Target, a DUF5071 domain-containing protein from Spirochaetota (possibly a single domain of it): MELSKNEYPFYKPILKDLFEWIQDINWPVARYIVPLLIKSGKDVLPIVKEILDSTDDVWKYWTLTCVISEMPPDILKGLEPDLLRIKNNPTTSEIMEELPQIALELLEKI

Starting nanobody (VHH): QVQLVESGGGLVQAGGSLRLSCAVSGRTFSTLVMGWFRQAPGKEREFVAGINRDGSITYVADSAKGRFTISRDNAKNSVYLQMDSLKPEDTALYYCAAISLSGTRYMGVELLYKYWGQGTQVTVSS

Structure prediction before any mutation:
């Protein structure tokens, strides 16, 4: 709740640190951080691209399903190449985390 | 927008049964992953059961396993929670909820659920 009192852009300098708190969505703080990430708009894109290039496939899942899924199509379009990679050329671990189907569904919103 | 309306709650004695229903409108029901959550007084809301789009995969929380069954009827745009062998600790406000993305690994995660009903009260007396 306290983090929701910090209006964007005050938390822009710590935006990457905020994404680290959703690596485990079950942490109690995650419910307060997810809305702040959504409100950050297109500024999330460089960080999300970095997450989608990482090896933490569960973190990718939470990022896409909890944050990116709530964003307007023009922001999703900035992730089109990354989503196409996951859809068409997923790793084995990404397949196990159901990421290709999530990527497909997000691409359909563009 | 998706609208979810729960019904079927009430007062029941321990050992009894209730069937909760949730009617869904405003979106194509067959594209939704559905779940039931509950919140007892003074406690955090917790996952009870979930069901994928075609009903082929269900998950029931350990506290309810063997006693509760989730089902859906896509022709009636409805999801159901059959609750048997009810205990006083099952007393709670029960919510129907929905996820619009596919994905079954994490049905128990509240943050994935974007659409919520207002809840129906279940009270189990000893």
């Amino acid at each position: 709740m306290e983090l929701s009192k910090n209006e964007y852009p005050f938390y822009k300098p710590i935006l990457k640190d905020l994404f680290e708190w959703i690596q485990d969505i079950n942490w109690p703080v995650a419910r307060y951080i997810v809305p702040l990430l959504i409100k950050s708009g297109k500024d999330v894109l460089p960080i999300v691209k970095e997450i989608l290039d990482s090896t933490d496939d569960v973190w990718k899942y939470w990022t896409l399903t909890c944050v990116i899924s709530e964003m307007p199509p023009d922001i999703l379009k900035g992730l089109e190449p990354d989503l196409l990679r996951i859809k068409n050329n997923p790793t084995t671990s990404e397949i196990m985390e159901e990421l290709p189907q999530i990527a497909l569904e997000l691409l359909e919103k563009i | 927008q998706v609208q979810l309306v729960e019904s079927g709650g009430g007062l029941v004695q321990a050992g009894g049964s209730l069937r909760l229903s949730c009617a869904v409108s405003g979106r194509t029901f067959s594209t939704l992953v559905m779940g039931w959550f509950r919140q007892a007084p003074g406690k955090e809301r917790e996952f009870v059961a979930g069901i994928n789009r075609d009903g082929s995969i269900t998950y029931v929380a350990d506290s309810a396993k063997g006693r509760f069954t989730i089902s859906r009827d896509n022709a009636k745009n409805s999801v159901y929670l059959q609750m048997d062998s009810l205990k006083p600790e099952d007393t709670a406000l029960y919510y129907c909820a929905a996820i619009s993305l596919s994905g079954t690994r994490y049905m128990g995660v509240e943050l994935l659920y974007k659409y919520w009903g207002q809840g129906t009260q279940v009270t189990v007396s000893s």

Residues are numbered sequentially along each chain, without an antibody numbering scheme. The target site was largely helical. It combined a nonpolar and aromatic patch (Ile25, Ala30, Tyr61, Trp62, Thr65) with acidic residues (Glu70, Glu97, Glu98, Glu105) and the basic Arg31 and Lys109. The starting nanobody engaged it mostly through CDR3, with additional salt bridges from CDR2 Arg53 to target Glu105 and from framework Glu44 to target Arg31. All structures and effects described here come from computational prediction, and none was measured.

## Round 1: G103S

With G103S in CDR3, the modelled interface improved, and the variant became the current lead. Like the glycine before it, Ser103 only grazed target Tyr61 and Glu98, while binder Arg105 lost its packing against Glu98. These contacts did not explain the gain, although serine may have steadied the loop by being less flexible.

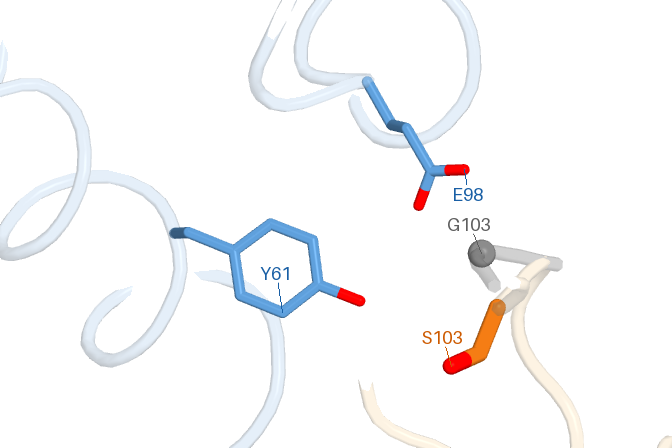
G103S beside target Tyr61 and Glu98, with the old side chain in gray, the new one in orange and target residues in blue. In every panel, a dashed line is a polar contact in that particular model; the text counts only contacts that most of the models share.

## Round 2: Y106P

The CDR3 substitution Y106P was predicted to bind far worse. Binder Tyr106 had rested against target Tyr61 and Trp62 and hydrogen-bonded to Glu97, whereas the proline variant could not be placed reliably. Proline offers neither an aromatic ring nor a hydrogen-bond donor, and may also have distorted the loop.

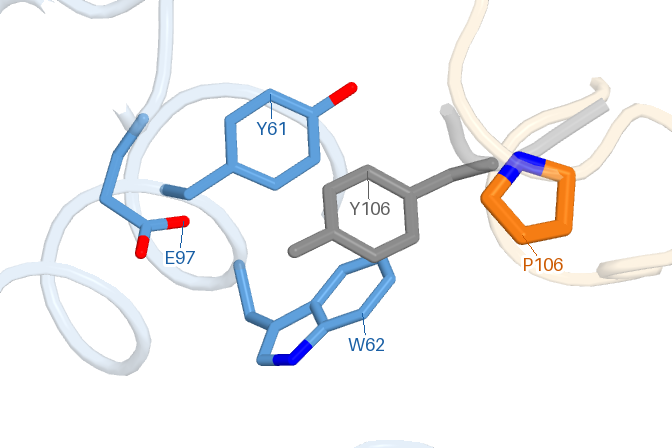
Y106P with target Tyr61, Trp62 and Glu97.

## Round 3: S103H + Y106V

S103H + Y106V came out far behind in the prediction, leaving the binding mode uncertain. Valine is too short and nonpolar to reproduce the tyrosine's link to target Glu97, and histidine added bulk near target Tyr61 and Glu98. Either could have been responsible.

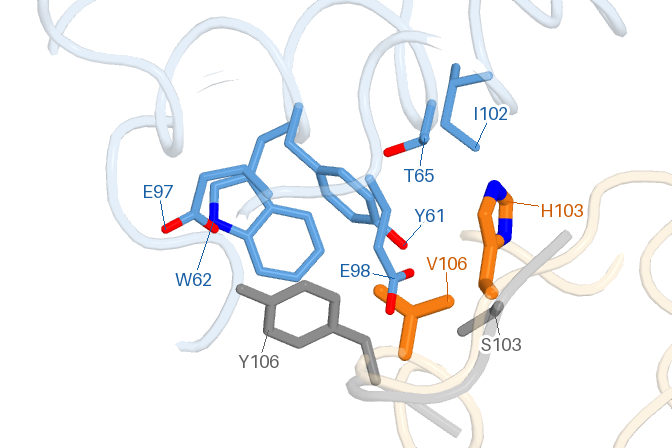
S103H + Y106V among target Tyr61, Trp62, Glu97 and Glu98.

## Round 4: L101F + Y106R

L101F + Y106R left the modelled interface about level with the current lead and was not kept. In CDR3, Leu101 had contacted target Thr65, and Phe101 additionally reached Ser69, Ile102, Glu105 and Leu106. Binder Arg106 still lay against target Tyr61 and Trp62 and replaced the hydrogen bond to Glu97 with a salt bridge. Arginine's flat, hydrogen-donating tip plausibly mimicked tyrosine, though a gain at one position could have masked a loss at the other.

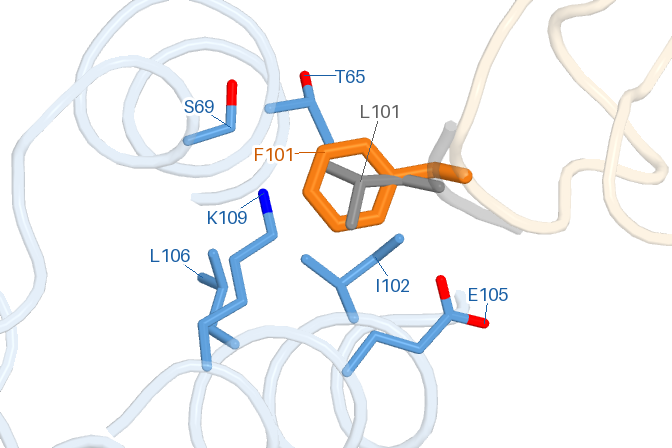
L101F with target Thr65, Ser69, Ile102, Glu105 and Leu106.

## Round 5: L101V + Y106F

After L101V + Y106F, the modelled interface deteriorated sharply, and no dependable complex emerged. Valine shortened the side chain that had met target Thr65, while phenylalanine removed the hydroxyl that had bonded to target Glu97. This round alone could not separate the two effects.

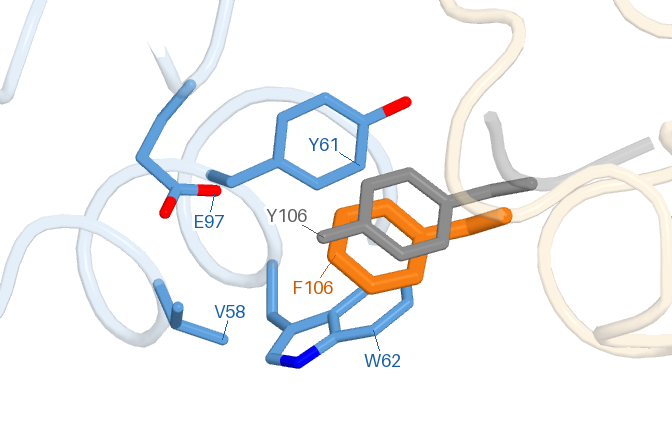
Y106F with target Val58, Tyr61, Trp62 and Glu97.

## Round 6: S100E + V109T

The CDR3 pair S100E + V109T came out ahead in the prediction and joined G103S in the current lead. Ser100 had only brushed target Glu105, whereas Glu100 formed a salt bridge with target Lys109. Binder Thr109 kept the valine's contact with target Trp62 but gave up Ile25, and binder Arg105 again lay against Glu98. The new charge pair was a plausible source of the gain, but neither substitution was tested alone.

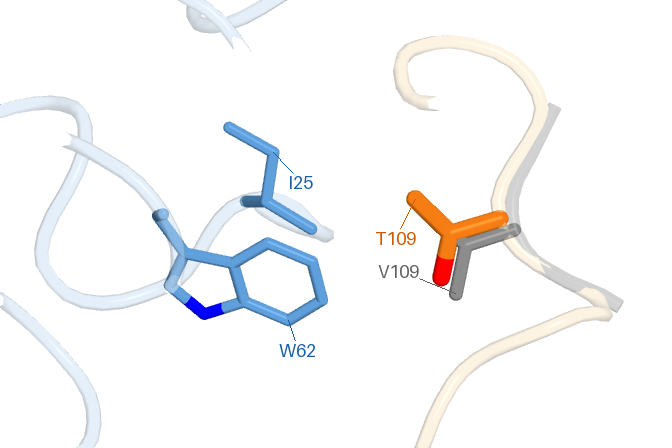
V109T with target Ile25 and Trp62.

## Round 7: S103F

The S103F variant was predicted to bind worse. In the current lead, Ser103 had come to hydrogen-bond with target Tyr61, and phenylalanine traded that bond for packing against Tyr61 and Thr65. Binder Leu101 lost Thr65, and binder Arg53 lost its salt bridge to Glu105, suggesting that the ring displaced other parts of the interface.

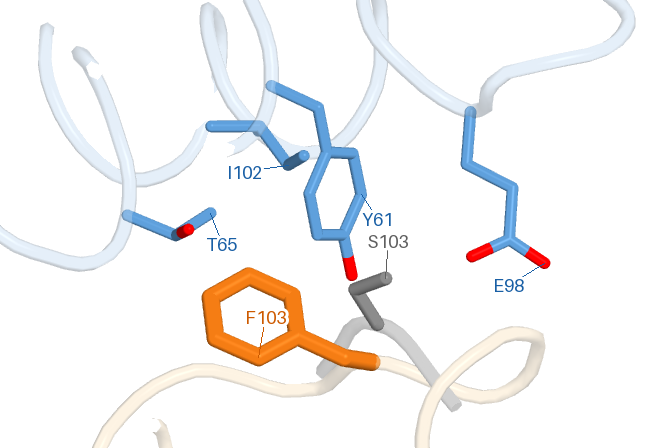
S103F with target Tyr61, Thr65, Glu98 and Ile102.

## Round 8: L101E

L101E fell far behind in the prediction. The leucine had sat against target Thr65, but the glutamate variant had no trustworthy placement. A carboxylate was probably ill suited to a partly nonpolar surface that also lay close to target Glu105.

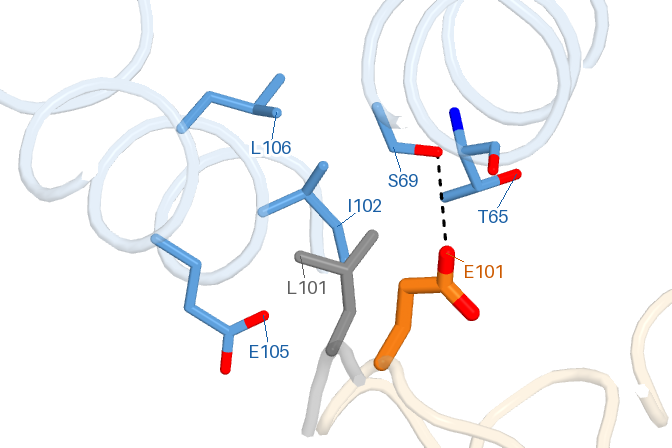
L101E with target Thr65, Ser69, Ile102, Glu105 and Leu106.

## Round 9: L101Y

With L101Y, the modelled interface deteriorated. Tyr101 left target Thr65, lay against Ser69, Ile102, Glu105 and Leu106, and hydrogen-bonded to Lys109. Meanwhile, binder Arg105 and Lys114 lost their packing against target Glu98 and Glu70, respectively. The broader local contact apparently did not make up for these losses.

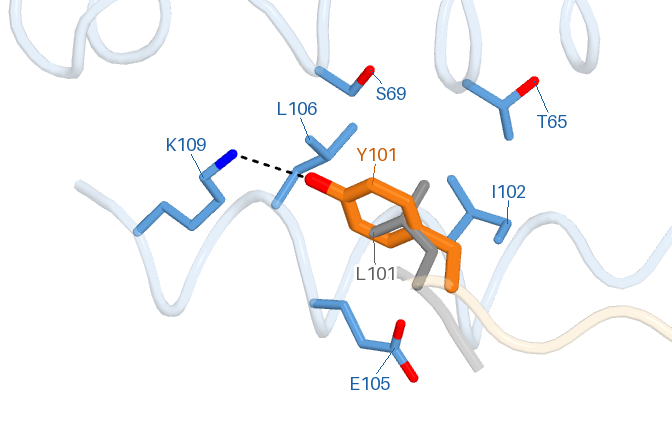
L101Y with target Thr65, Ser69, Ile102, Glu105, Leu106 and Lys109.

## Round 10: R53D + K114V

R53D + K114V was predicted to bind far worse, and its position on the target was unresolved. CDR2 Arg53 had formed a salt bridge with target Glu105, and CDR3 Lys114 had contacted Glu70, albeit near the like-charged target Lys109. Removing both positive charges without replacement, while adding a negative one, probably spoiled the match to this acidic surface.

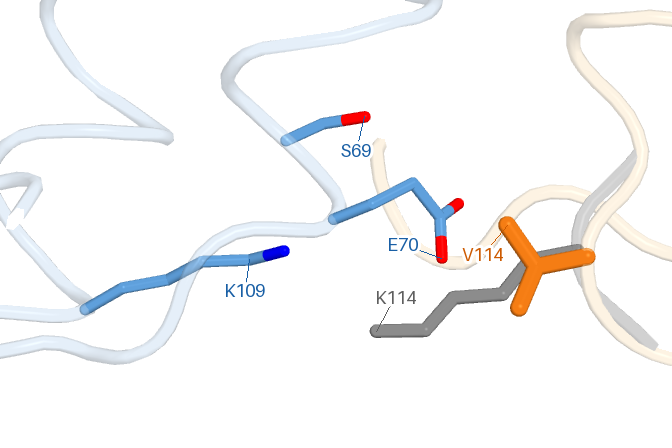
K114V, laid onto the earlier design's pose, with target Ser69, Glu70 and Lys109.

## Round 11: R53Y + Y106S

The prediction put R53Y + Y106S far behind the current lead, without settling on a binding mode. Tyr53 could not supply the charge that had paired with target Glu105. Ser106 kept a hydroxyl but was probably too short to cover target Tyr61 and Trp62 or reach Glu97. The share of each substitution remained unknown.

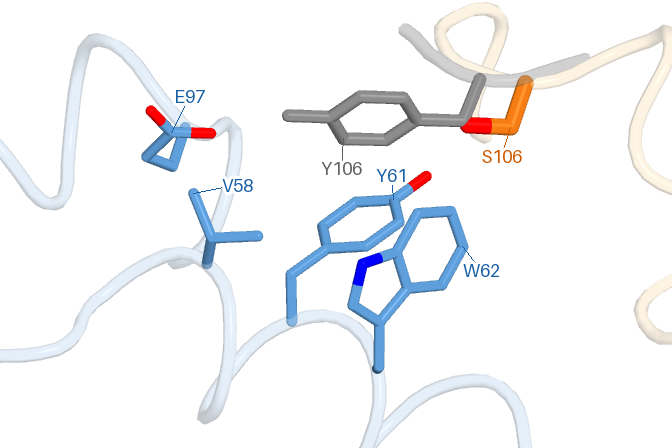
Y106S with target Val58, Tyr61, Trp62 and Glu97.

## Round 12: L112F

L112F, in CDR3, made the modelled interface deteriorate sharply. Leu112 had contacted target Trp62 and Thr65. Phenylalanine added Tyr61 and Cys66, and binder Leu101 gained contact with Glu105. However, the binder lost the Thr104 backbone hydrogen bond to target Glu98, the Arg105 packing against Glu98 and the Tyr106 hydrogen bond to Glu97. The larger ring may have pushed the loop away from these glutamates.

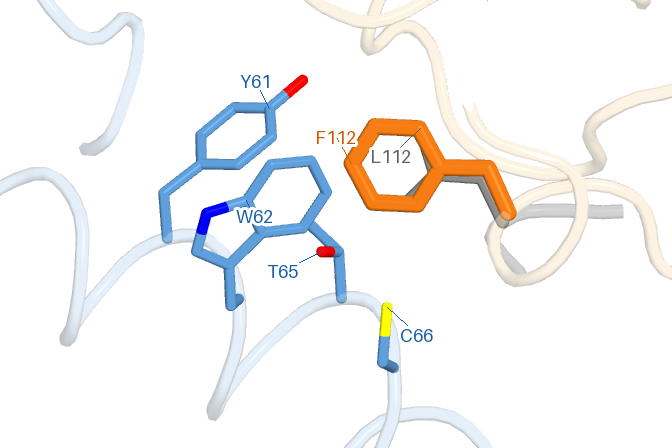
L112F with target Tyr61, Trp62, Thr65 and Cys66.

## Round 13: Y106R + L111G

Y106R + L111G was predicted to bind much worse and gave no credible arrangement of the chains. CDR3 Leu111 had covered target Ile25, Ala30 and Arg31, which glycine has no side chain to do. Since Arg106 had been accommodated in round 4, losing this leucine was the likelier cause, though the backgrounds differed.

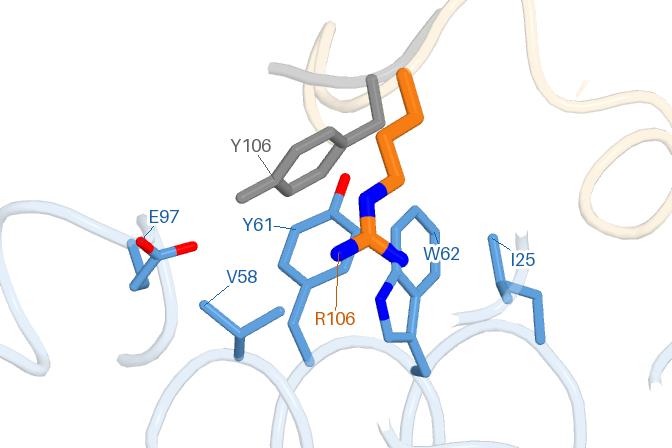
Y106R, laid onto the earlier design's pose, with target Tyr61, Trp62 and Glu97.

## Round 14: S102T

The CDR3 substitution S102T was predicted to bind about as well as the current lead and was not adopted. Thr102 kept the backbone hydrogen bond to target Glu105 but exchanged the serine's side-chain bond for packing against Gln101, Ile102 and Glu105. Binder Leu101 gained contact with target Leu106, while binder Arg105 lost its packing against Glu98. These changes appeared to balance.

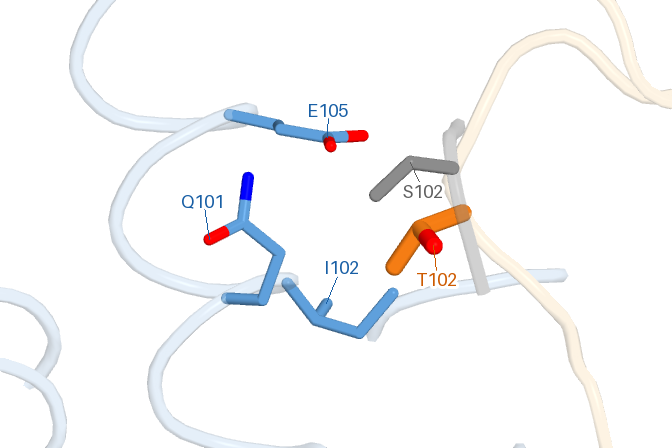
S102T with target Gln101, Ile102 and Glu105.

## Round 15: R105S + Y106R

R105S + Y106R came out behind in the prediction. CDR3 Arg105 had lain along target Glu97 and Glu98, with a salt bridge to Glu97 and hydrogen bonds to Glu98 and the Met96 backbone. Ser105 made only a hydrogen bond to Glu98, and binder Thr104 lost its backbone bond to that residue. Arg106 contacted target Tyr61 and Trp62 and formed a salt bridge with Glu97, but apparently could not replace the wider network.

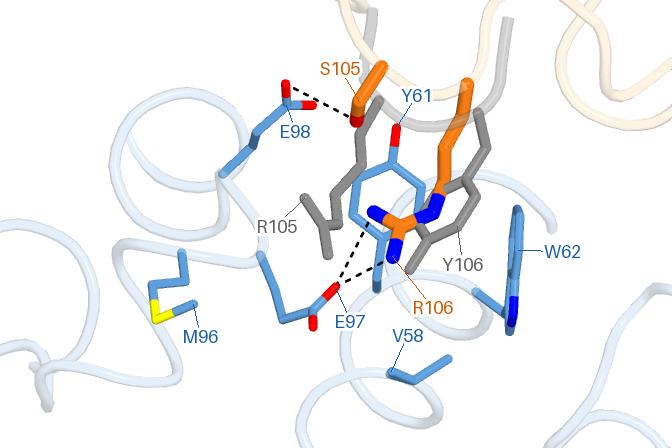
R105S + Y106R with target Tyr61, Trp62, Met96, Glu97 and Glu98.

## Round 16: Y106Q + T109V

With Y106Q + T109V, the modelled interface deteriorated severely, and the nanobody could not be positioned with confidence. T109V restored the starting residue, which had also contacted target Trp62, so suspicion fell mainly on Gln106. Glutamine can donate hydrogen bonds but may have lacked the reach and surface to engage target Tyr61, Trp62 and Glu97 together.

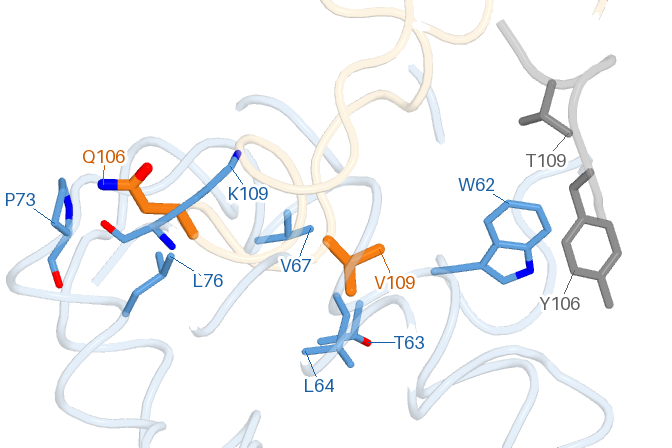
Y106Q + T109V, laid onto the earlier design's pose, with target residues including Trp62, Thr63 and Leu64.

## Round 17: L32K + R53E

L32K + R53E was predicted to bind better, and both substitutions entered the current lead. CDR1 Leu32 had made no consistent target contact, but Lys32 took over the salt bridge to target Glu105, while CDR2 Glu53 had no persistent partner on the target. An acidic residue at position 53 was therefore tolerable, at least with another cation serving Glu105. The contacts did not show why this arrangement was preferred or which substitution mattered more.

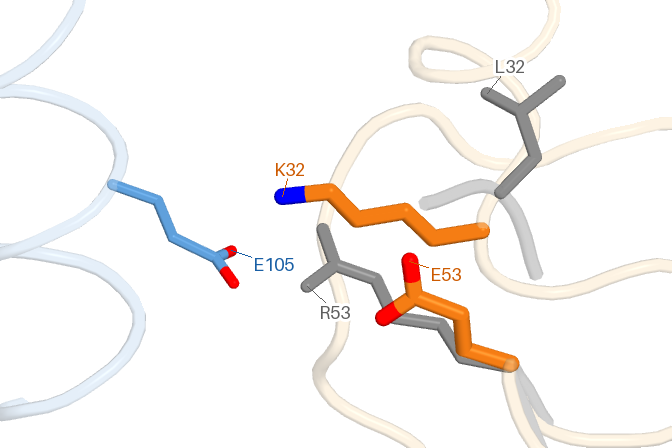
L32K + R53E with target Glu105.

## Round 18: Y106F

On its own, Y106F came out far behind in the prediction. Phe106 still rested against target Tyr61 and Trp62, but the hydrogen bond to Glu97 was gone. Binder Arg105 also lost its packing against Glu98, and binder Lys114 its salt bridge to Glu70. Because only a hydroxyl was removed, the result pointed to the Glu97 bond as an anchor for the loop, and could account for round 5 as well.

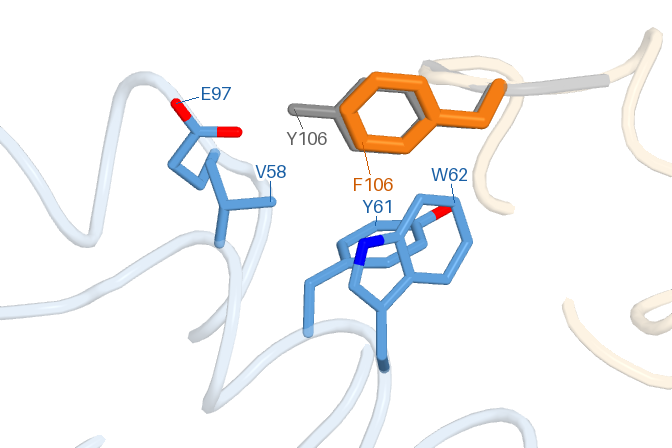
Y106F with target Val58, Tyr61, Trp62 and Glu97.

## Round 19: S102K

The S102K variant was predicted to bind far worse. Lys102 kept the backbone hydrogen bond to target Glu105 and lay against that residue, but lost the serine's side-chain bond and formed no salt bridge. Binder Lys32 lost its bridge to Glu105, Ser103 its contact with target Ile102, and Thr104 its backbone bond to Glu98. Since threonine had been tolerated, lysine's length and charge were the probable difficulty.

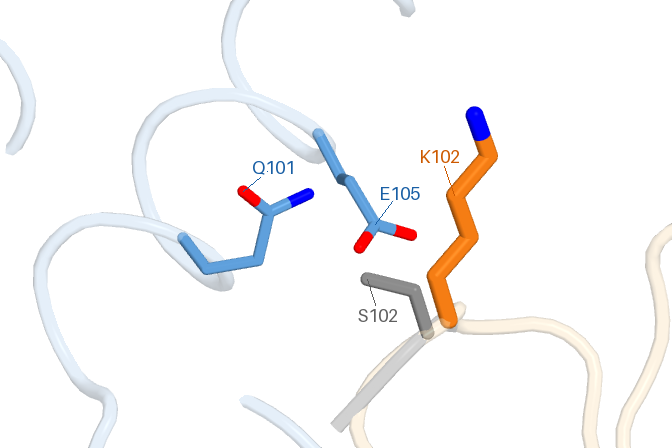
S102K with target Gln101 and Glu105.

## Final design and target preferences

The best design, from round 17, carried L32K + R53E + S100E + G103S + V109T. It came out far ahead of the starting nanobody in the prediction, with moderate confidence in its modelled interface.

Final sequence: QVQLVESGGGLVQAGGSLRLSCAVSGRTFSTKVMGWFRQAPGKEREFVAGINEDGSITYVADSAKGRFTISRDNAKNSVYLQMDSLKPEDTALYYCAAIELSSTRYMGTELLYKYWGQGTQVTVSS

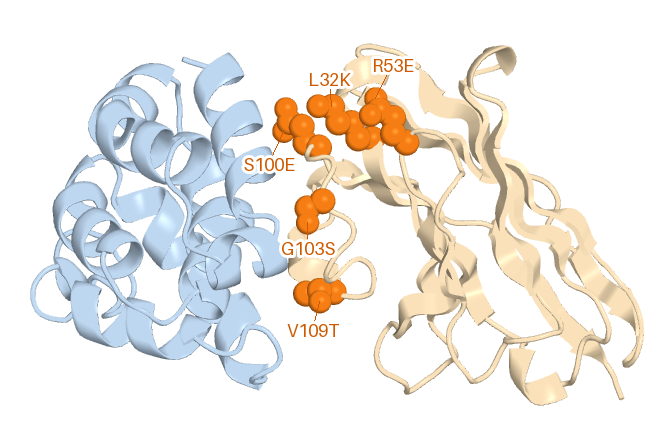
The final complex, with the target in pale blue, the binder in pale orange and side chains differing from the start as orange spheres.

The predictions favored a CDR3 that covered the target's nonpolar patch while satisfying the surrounding glutamates. Binder position 106 needed a long side chain able both to lie against target Tyr61 and Trp62 and to bond with Glu97. Tyrosine did this, and arginine was a partial alternative, tested only in combinations. Binder Arg105 and the Thr104 backbone completed the network around target Glu97 and Glu98. Leucines at binder positions 101, 111 and 112 supplied nonpolar contact, and small hydroxyl-bearing residues suited 102 and 103, with Ser103 finally hydrogen-bonding to target Tyr61 and Glu98.

The favored design also paired charges: binder Lys32 with target Glu105, Lys114 with Glu70, and Glu100 with Lys109, although none of these was tested in isolation. The predictions disfavored losing the hydrogen-bond donor at binder position 106, glutamate or tyrosine at 101, lysine at 102, and phenylalanine at 103 or 112. Larger side chains often added local contacts but lost established ones elsewhere, without any predicted benefit.